# Side-chain replacements in a minibinder against a bacterial NAD(P)H-dependent oxidoreductase

The target is a bacterial NAD(P)H-dependent oxidoreductase, with the sequence: MSKVLVTYFSASGVTAGAAETLARAAGADLYEIRPAQAYTKEDLDWNNKQSRSSLEMTDETSRPEMADNDSHAGDYDVIFIGFPIWWGVAPRVVNTFIESNDLTGKKIVIFATSGGSGIDYAINDMKKRYPQLAIAGGRLLSRKDTDAEMRNWVEELGL

The starting minibinder has the sequence: MTEEEADKITSEVFGFKEGTLQFREFKNRLFRFAKKYGVEPSLFLNRDPEVLKKFEEYIQKEFE

Backbone model:
Amino acid sequence: MSKVLVTYFSASGVTAGAAETLARAAGADLYEIRPAQAYTKEDLDWNNKQSRSSLEMTDETSRPEMADNDSHAGDYDVIFIGFPIWWGVAPRVVNTFIESNDLTGKKIVIFATSGGSGIDYAINDMKKRYPQLAIAGGRLLSRKDTDAEMRNWVEELGL
Amino acid sequence: MTEEEADKITSEVFGFKEGTLQFREFKNRLFRFAKKYGVEPSLFLNRDPEVLKKFEEYIQKEFE
Repeated sequence: MSKVLVTYFSASGVTAGAAETLARAAGADLYEIRPAQAYTKEDLDWNNKQSRSSLEMTDETSRPEMADNDSHAGDYDVIFIGFPIWWGVAPRVVNTFIESNDLTGKKIVIFATSGGSGIDYAINDMKKRYPQLAIAGGRLLSRKDTDAEMRNWVEELGL
Repeated sequence: MTEEEADKITSEVFGFKEGTLQFREFKNRLFRFAKKYGVEPSLFLNRDPEVLKKFEEYIQKEFE
């Protein structure tokens, strides 16, 4: 019987809502990838090139600090990693989480929320960054996804 | 909207640098927005304040 962890970063709660529905459907534990400093509205101003999110996303080496690293990811067989899509990829704090934990040997499934971006570029970016990880693909989720739809996806994943 | 118009808007109106991830992803969003709301490229090039505000709000939802 696989132990499943749903991990996620959420800036506004949209991704958190999707993660909660997924965790219920998968019978999973839930862990929030929480930045040490919460993002303010000013931090999320994409139009300001000097905003925190703009600086983080234009710097490939940016690794924002997490508030904790208490996921106990090592105890799980399957790890979901969820995030809002920023500029086609994951927010940098997600990279901090991945690089702060030994996820080798685990089945990794990506999920994301977006206002219109697809997930394929973000999945491929993750696979390129972490070729040592078993990233099995992923799916866009929304707050409109029902418990039944999430159970169907979990079943498709063999969980 | 043509590729050339999108390039010009992305670089000249919004200041993204060619060859960056941000430039490519911004253009993708610009194409989607223009198609969804039927917005003429000239409204961006002339910096129409209502169009820019609506587009800023549209983009901001992606970061949520």

All structures and outcomes described here are computed by a structural model, and none has been verified by measurement.

## Arg24Phe

Arg24, in the binder's second helix, rests against target Tyr121. Its replacement by phenylalanine is predicted to be unfavorable for binding, so the starting design remains the incumbent, the design against which each variant is compared. The variant cannot be placed reliably on the target, which leaves no contacts to explain the loss.

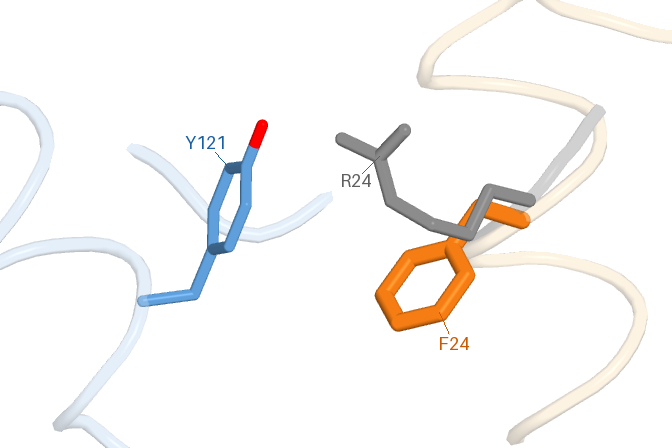
Arg24Phe beside target Tyr121, with the old side chain in gray, the new one in orange and the target in blue. Each close-up shows one of several predicted models, with close polar atoms joined by dashes; the discussion ignores those that don't recur across predictions.

## Phe26Leu

Phe26, also in helix 2, lies against target Trp46 and Trp87. Swapped into the incumbent, leucine greatly boosts predicted binding, and Phe26Leu is carried forward.

Leu26 touches both tryptophans, suggesting that a smaller aliphatic group fits the same site more comfortably. Elsewhere, binder Arg29 and Arg32 gain contacts with target Gly116, while binder Gln22, Phe63 and Glu64 give up some of theirs, so the benefit may involve a wider resettling.

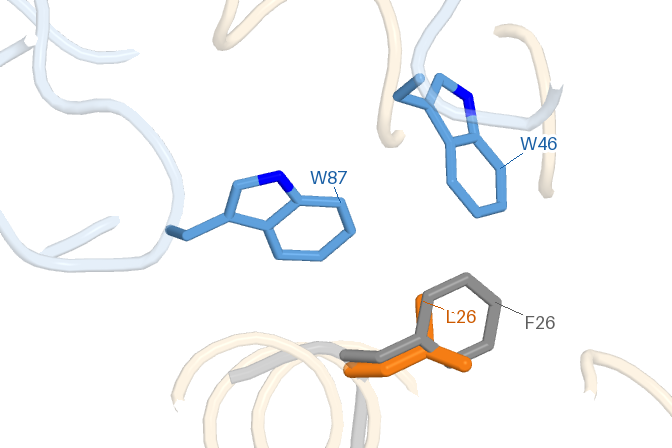
Phe26Leu with target Trp46 and Trp87.

## Glu64Asn

Glu64, the binder's C-terminal residue, hydrogen-bonds through its backbone to target Ser12. The binding prediction for Glu64Asn is essentially no change, and the incumbent stays. Asn64 only grazes target Ser12, Val14 and Pro84, which implies that neither the bond nor the side-chain charge contributes much.

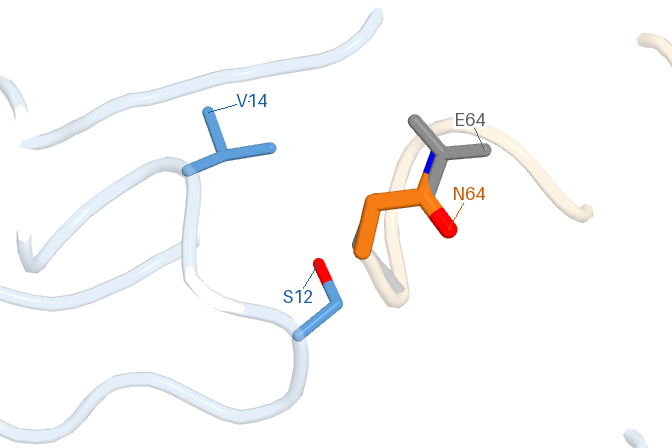
Glu64Asn with target Ser12 and Val14.

## Glu25Leu

Glu25, in binder helix 2, lies across target Trp87 and Gly88. The leucine variant is expected to bind more loosely than the incumbent and is set aside. Leu25 keeps Trp87 but loses Gly88, while binder Leu21 and Arg24 part from target Val89 and Tyr121, respectively. A shorter, branched, nonpolar side chain may seat this stretch of helix less well.

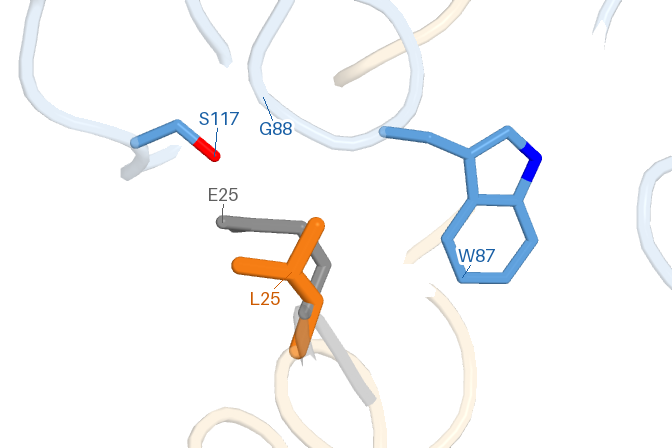
Glu25Leu with target Trp87, Gly88 and Ser117.

## Gln22His

In the incumbent, Gln22 of helix 2 leans on target Trp87. With histidine in its place, the binder is predicted to underperform the incumbent by a wide margin. His22 touches target Met57 as well as Trp87, and binder Arg29 trades its contacts with target Gly115 and Gly116 for a hydrogen bond to Ser117. Accommodating a rigid ring here may shift the helix unfavorably.

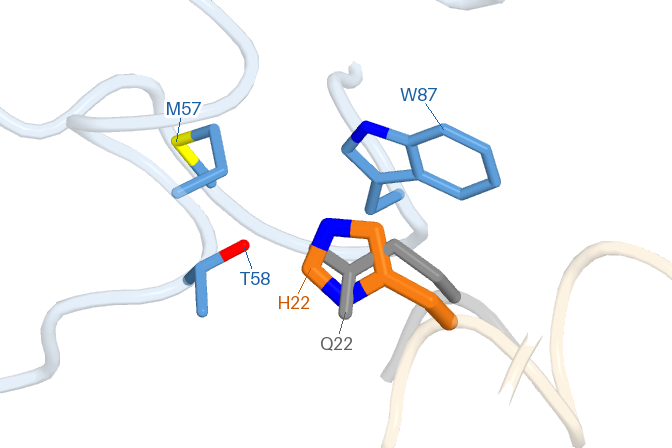
Gln22His with target Met57, Thr58 and Trp87.

## Arg29Phe

Arg29, further along binder helix 2, hydrogen-bonds to the backbone of target Gly115 and contacts Gly116. Arg29Phe is computed to be favorable for binding, making Phe26Leu + Arg29Phe the incumbent.

Phe29 settles against target Trp87, probably extending the nonpolar cover over the indole. Binder Arg32 also moves its hydrogen bond from target Gly116 to Ser117, and binder Glu62 gains contact with target Ser114.

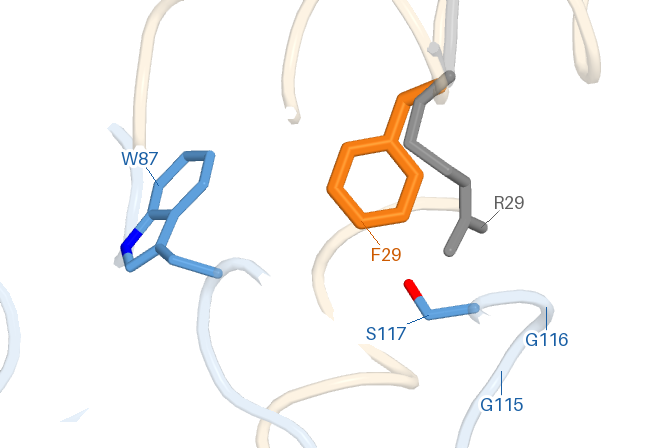
Arg29Phe with target Trp87, Gly115, Gly116 and Ser117.

## Glu62Val

Glu62, in binder helix 4, sits against target Ser114 and Gly115 and hydrogen-bonds to the backbone of Gly115, Gly116 and Ser117, as well as to the Ser117 side chain. Introducing valine severely impairs modelled binding. Val62 retains only contact with Gly115, and binder Phe29 and Arg32 lose their target partners. Valine's side chain cannot hydrogen-bond, so it probably leaves this loop's polar groups unsatisfied.

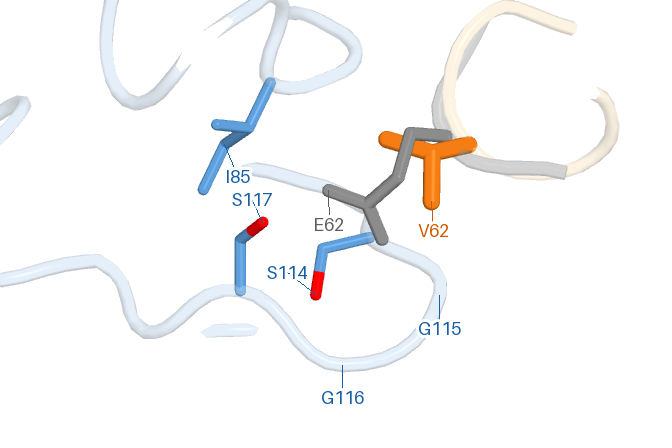
Glu62Val with target Ile85 and the Ser114 to Ser117 loop.

## Glu64Asn

In the present incumbent, the terminal Glu64 merely brushes target Ala11, Ser12, Val14, Thr15 and Pro84. The computed verdict on asparagine in this background is no appreciable change in binding, and glutamate is retained. Asn64 skims the same residues, consistent with a loosely engaged terminus. Binder Phe29 loses contact with target Trp87 at no evident cost.

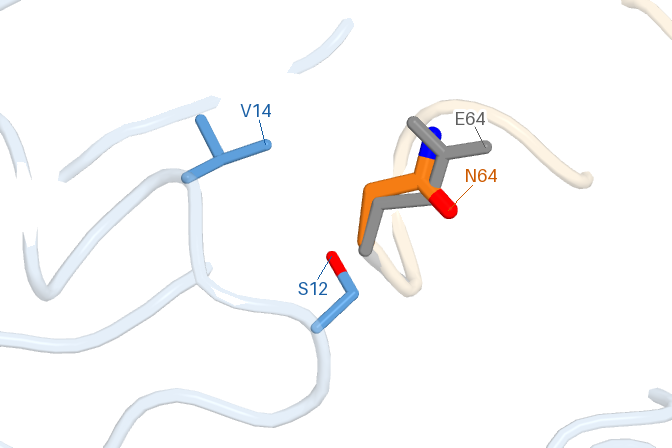
Glu64Asn beside target Ser12 and Val14.

## Glu62Phe

This variant puts phenylalanine in place of binder Glu62, the hydrogen-bonding partner of target Gly115, Gly116 and Ser117. It is predicted to bind less tightly than the incumbent. Phe62 lies against target Ser114 and Gly115 without those bonds, which likely explains the loss. Its broader surface, or a new contact between binder Phe55 and target Trp46, may make the penalty milder than valine's.

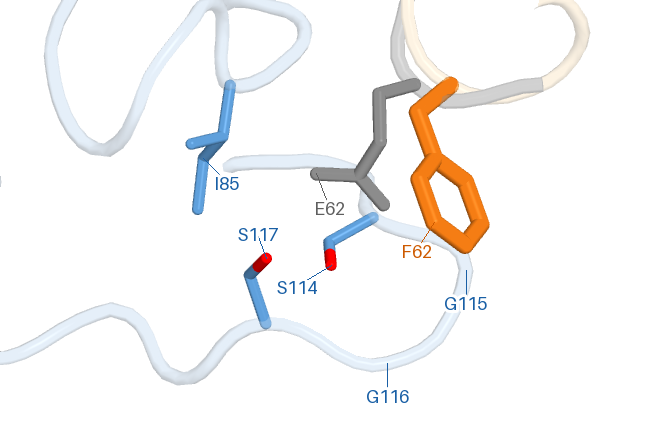
Glu62Phe with target Ile85 and the Ser114 to Ser117 loop.

## Gly15Gln

Gly15, in the loop after the binder's first helix, has only glancing contact with target Lys49. With glutamine there, the binder matches the incumbent in predicted binding, and the replacement is not kept. Gln15 engages Lys49 just as faintly, so the added side chain appears to find no useful partner. Binder Arg32 loses its hydrogen bond to target Ser117.

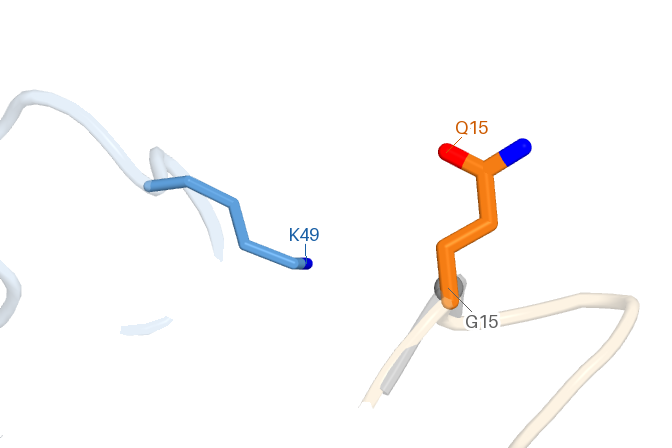
Gly15Gln with target Lys49.

## Arg32Ser

Arg32, in binder helix 2, hydrogen-bonds to target Ser117. Arg32Ser is modelled as neutral for binding, and the incumbent stands. Ser32 makes no lasting contact with the target. The arginine's bond therefore seems dispensable, perhaps because ordering and desolvating a long charged side chain costs about as much as the bond returns.

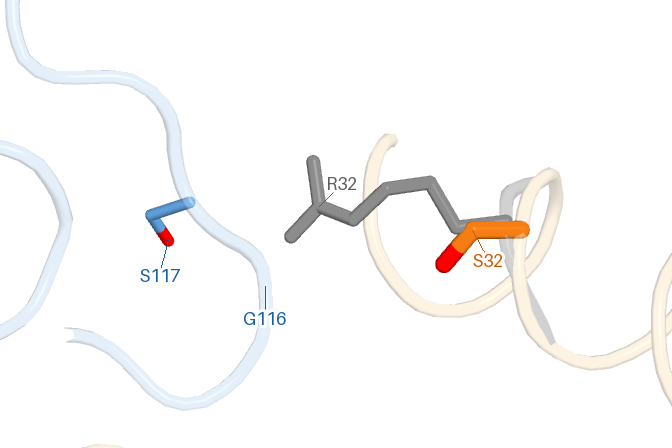
Arg32Ser with target Gly116 and Ser117.

## Phe16Gln

From a binder loop, Phe16 nestles against target Trp46, Lys49 and Trp87. Exchanging it for glutamine weakens predicted binding relative to the incumbent. Gln16 leaves both tryptophans and scarcely reaches Lys49. A polar amide is probably a poor substitute for a ring on this aromatic surface, and a new hydrogen bond from binder Gln22 to target Thr58 does not compensate.

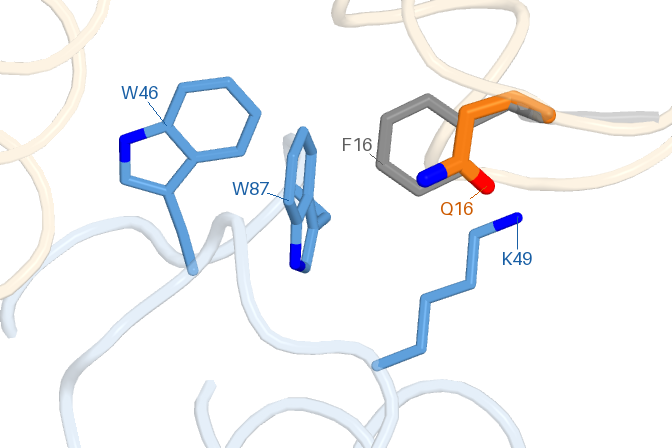
Phe16Gln with target Trp46, Lys49 and Trp87.

## Glu25Tyr

Binder Glu25, which spans target Trp87 and Gly88, is here replaced by tyrosine. The binding prediction is a large loss. Tyr25 keeps both contacts, but binder Phe29 comes away from Trp87, binder Arg32 switches from target Ser117 to Gly116, and binder Phe55 meets target Trp46. The bulky ring may disturb its neighbors, although these shifts do not explain the size of the loss.

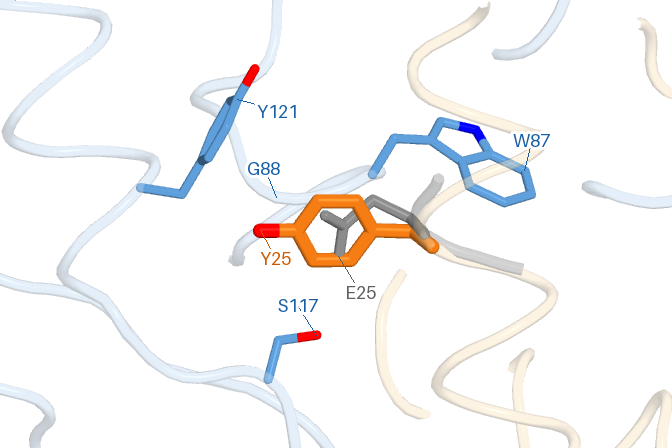
Glu25Tyr with target Trp87, Gly88, Ser117 and Tyr121.

## Gln22Trp

Binder Gln22 now hydrogen-bonds to the backbone of target Met57 besides touching Trp87. The tryptophan variant is expected to bind far more loosely than the incumbent. Trp22 covers target Met57, Thr58 and Trp87 but lacks the hydrogen bond, and binder Leu21 loses target Val89. As with histidine, a ring seems ill suited to a site that accommodates a slender amide.

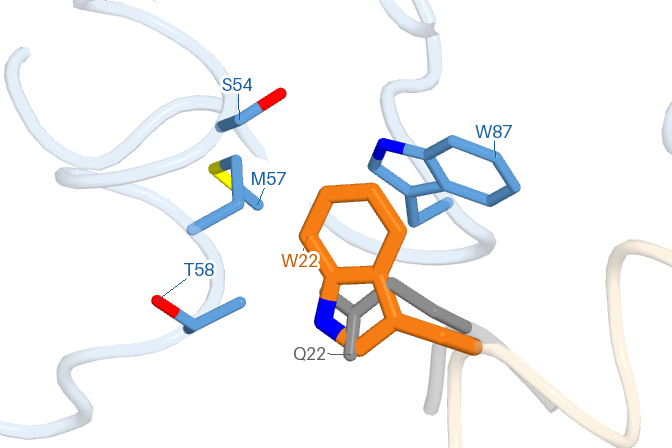
Gln22Trp with target Ser54, Met57, Thr58 and Trp87.

## Glu62Ser

Binder Glu62 engages the target loop from Ser114 to Ser117. With serine in its place, the binder is predicted to perform about as well as the incumbent, which is retained. Ser62 keeps a hydrogen bond to the backbone of target Gly115. Binder Phe29 loses target Trp87, while binder Arg32 bonds to target Gly116 instead of Ser117. The contrast with valine and phenylalanine suggests that a polar link to this loop matters more than bulk.

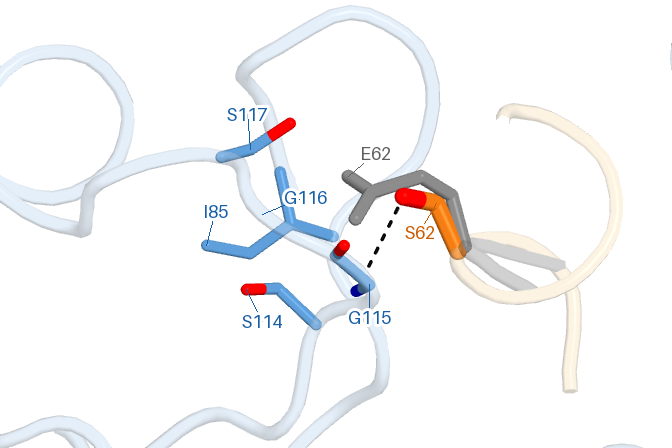
Glu62Ser with target Ile85 and the Ser114 to Ser117 loop.

## Glu62Asp

Aspartate shortens binder Glu62 by a methylene group while preserving the carboxylate that faces target Gly115, Gly116 and Ser117. The replacement is predicted to be favorable for binding, and Phe26Leu + Arg29Phe + Glu62Asp becomes the incumbent.

Asp62 touches target Ser114 and hydrogen-bonds to the Gly115 and Gly116 backbone and the Ser117 side chain, though no longer to the Ser117 backbone. The gain may come from better geometry, or from having less flexibility to lose on binding.

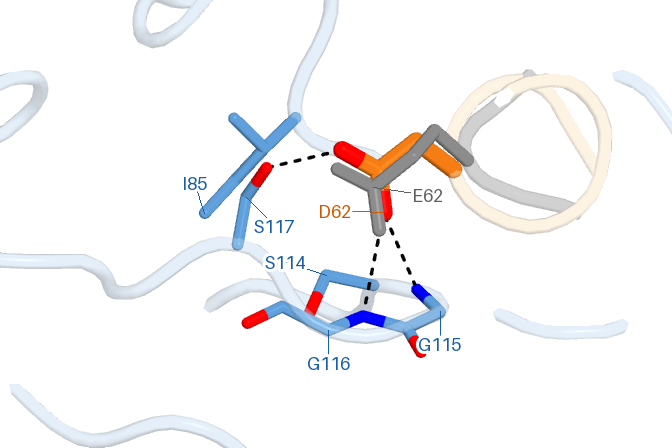
Glu62Asp with target Ile85 and the Ser114 to Ser117 loop.

## Gln22Trp

In the new incumbent, Gln22 still bonds to the backbone of target Met57 and rests on Trp87. Placed in this background, tryptophan sharply reduces computed binding. Trp22 again contacts target Met57, Thr58 and Trp87 without the hydrogen bond. No other contacts change, which points to a local misfit.

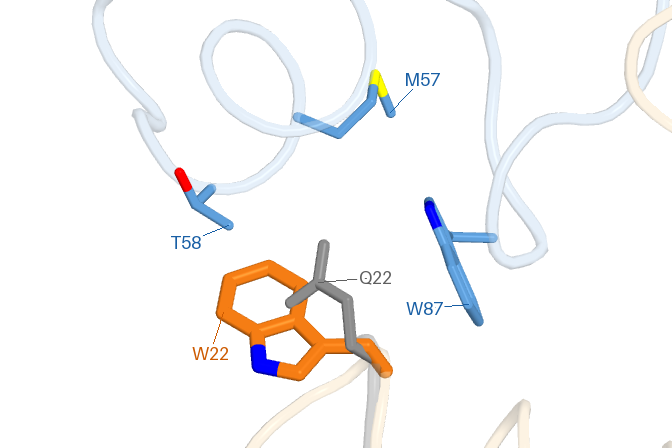
Gln22Trp with target Met57, Thr58 and Trp87.

## Glu25Lys

Lysine reverses the charge of binder Glu25, which lies against target Trp87 and Gly88. The predicted result for binding is no real change, so glutamate stays. Lys25 preserves both contacts and also reaches target Tyr121. Taken with leucine and tyrosine, this suggests that the site suits a flexible chain with a polar tip, whichever charge it carries.

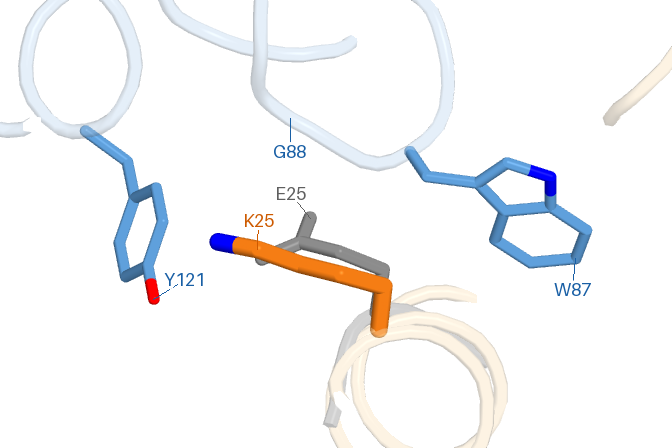
Glu25Lys with target Trp87, Gly88 and Tyr121.

## Glu64Phe

The binder's terminal Glu64 hovers near target Ala11, Ser12, Val14, Thr15, Pro84 and Thr113. The phenylalanine variant is predicted to bind much more weakly than the incumbent.

Phe64 bonds through its backbone to target Ser12 and lodges against Leu44, Trp46, Ser53 and Trp86. Although some contacts form elsewhere, binder Leu26 and Phe29 both lose target Trp87, and binder Arg32 loses its bond to target Ser117. The ring plausibly claims its new site at the expense of helix 2.

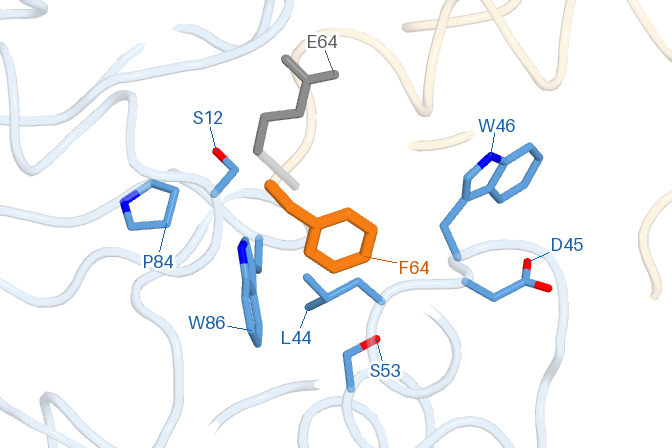
Glu64Phe with target residues including Ser12, Leu44, Trp46, Ser53 and Trp86.

## The final design and the target's preferences

The best design is Phe26Leu + Arg29Phe + Glu62Asp, which has a confidently modelled interface and is predicted to bind far better than the starting minibinder.

Its sequence is: MTEEEADKITSEVFGFKEGTLQFRELKNFLFRFAKKYGVEPSLFLNRDPEVLKKFEEYIQKDFE

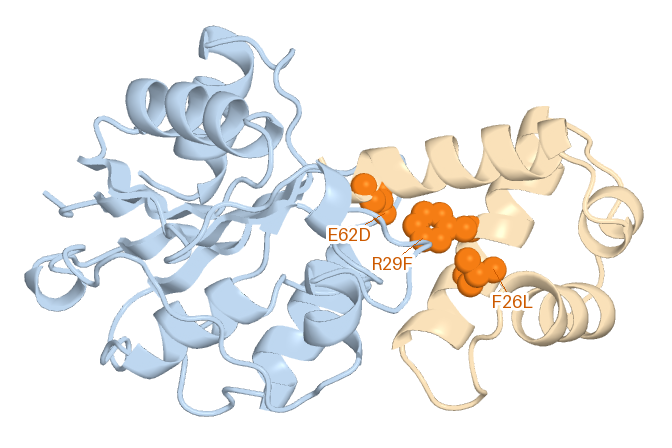
The final complex, with the target in pale blue, the binder in pale orange and the side chains of Leu26, Phe29 and Asp62 as orange spheres.

The predictions favor a binder that surrounds target Trp46 and Trp87 with well-fitted nonpolar groups. Binder Phe16, Leu26 and Phe63 touch both, Phe14 and Ile59 add to Trp46, and Phe29 adds to Trp87. Among those varied, leucine is preferred to phenylalanine at position 26, and phenylalanine to glutamine at 16 and to arginine at 29. Binder Leu21 and Arg24 meet target Tyr121, while the untested Glu56 and Gln60 hydrogen-bond to target Trp46 and Leu44, respectively.

The predictions also favor polar side chains at particular binder positions: a hydrogen-bonding group at 62, best of all aspartate, for the target's Gly115 to Ser117 loop; glutamine at 22 for the backbone of target Met57; and flexible glutamate or lysine at 25. Positions 15, 32 and 64 tolerate the polar replacements tried, without benefit.

The replacements to avoid, on these predictions, are nonpolar residues at 62, leucine at 25, and rings at 22, 24, 25 or 64. Several of those rings touch more of the target and still fare far worse, so added contact appears useful only where the side chain suits its site and the existing fit is preserved.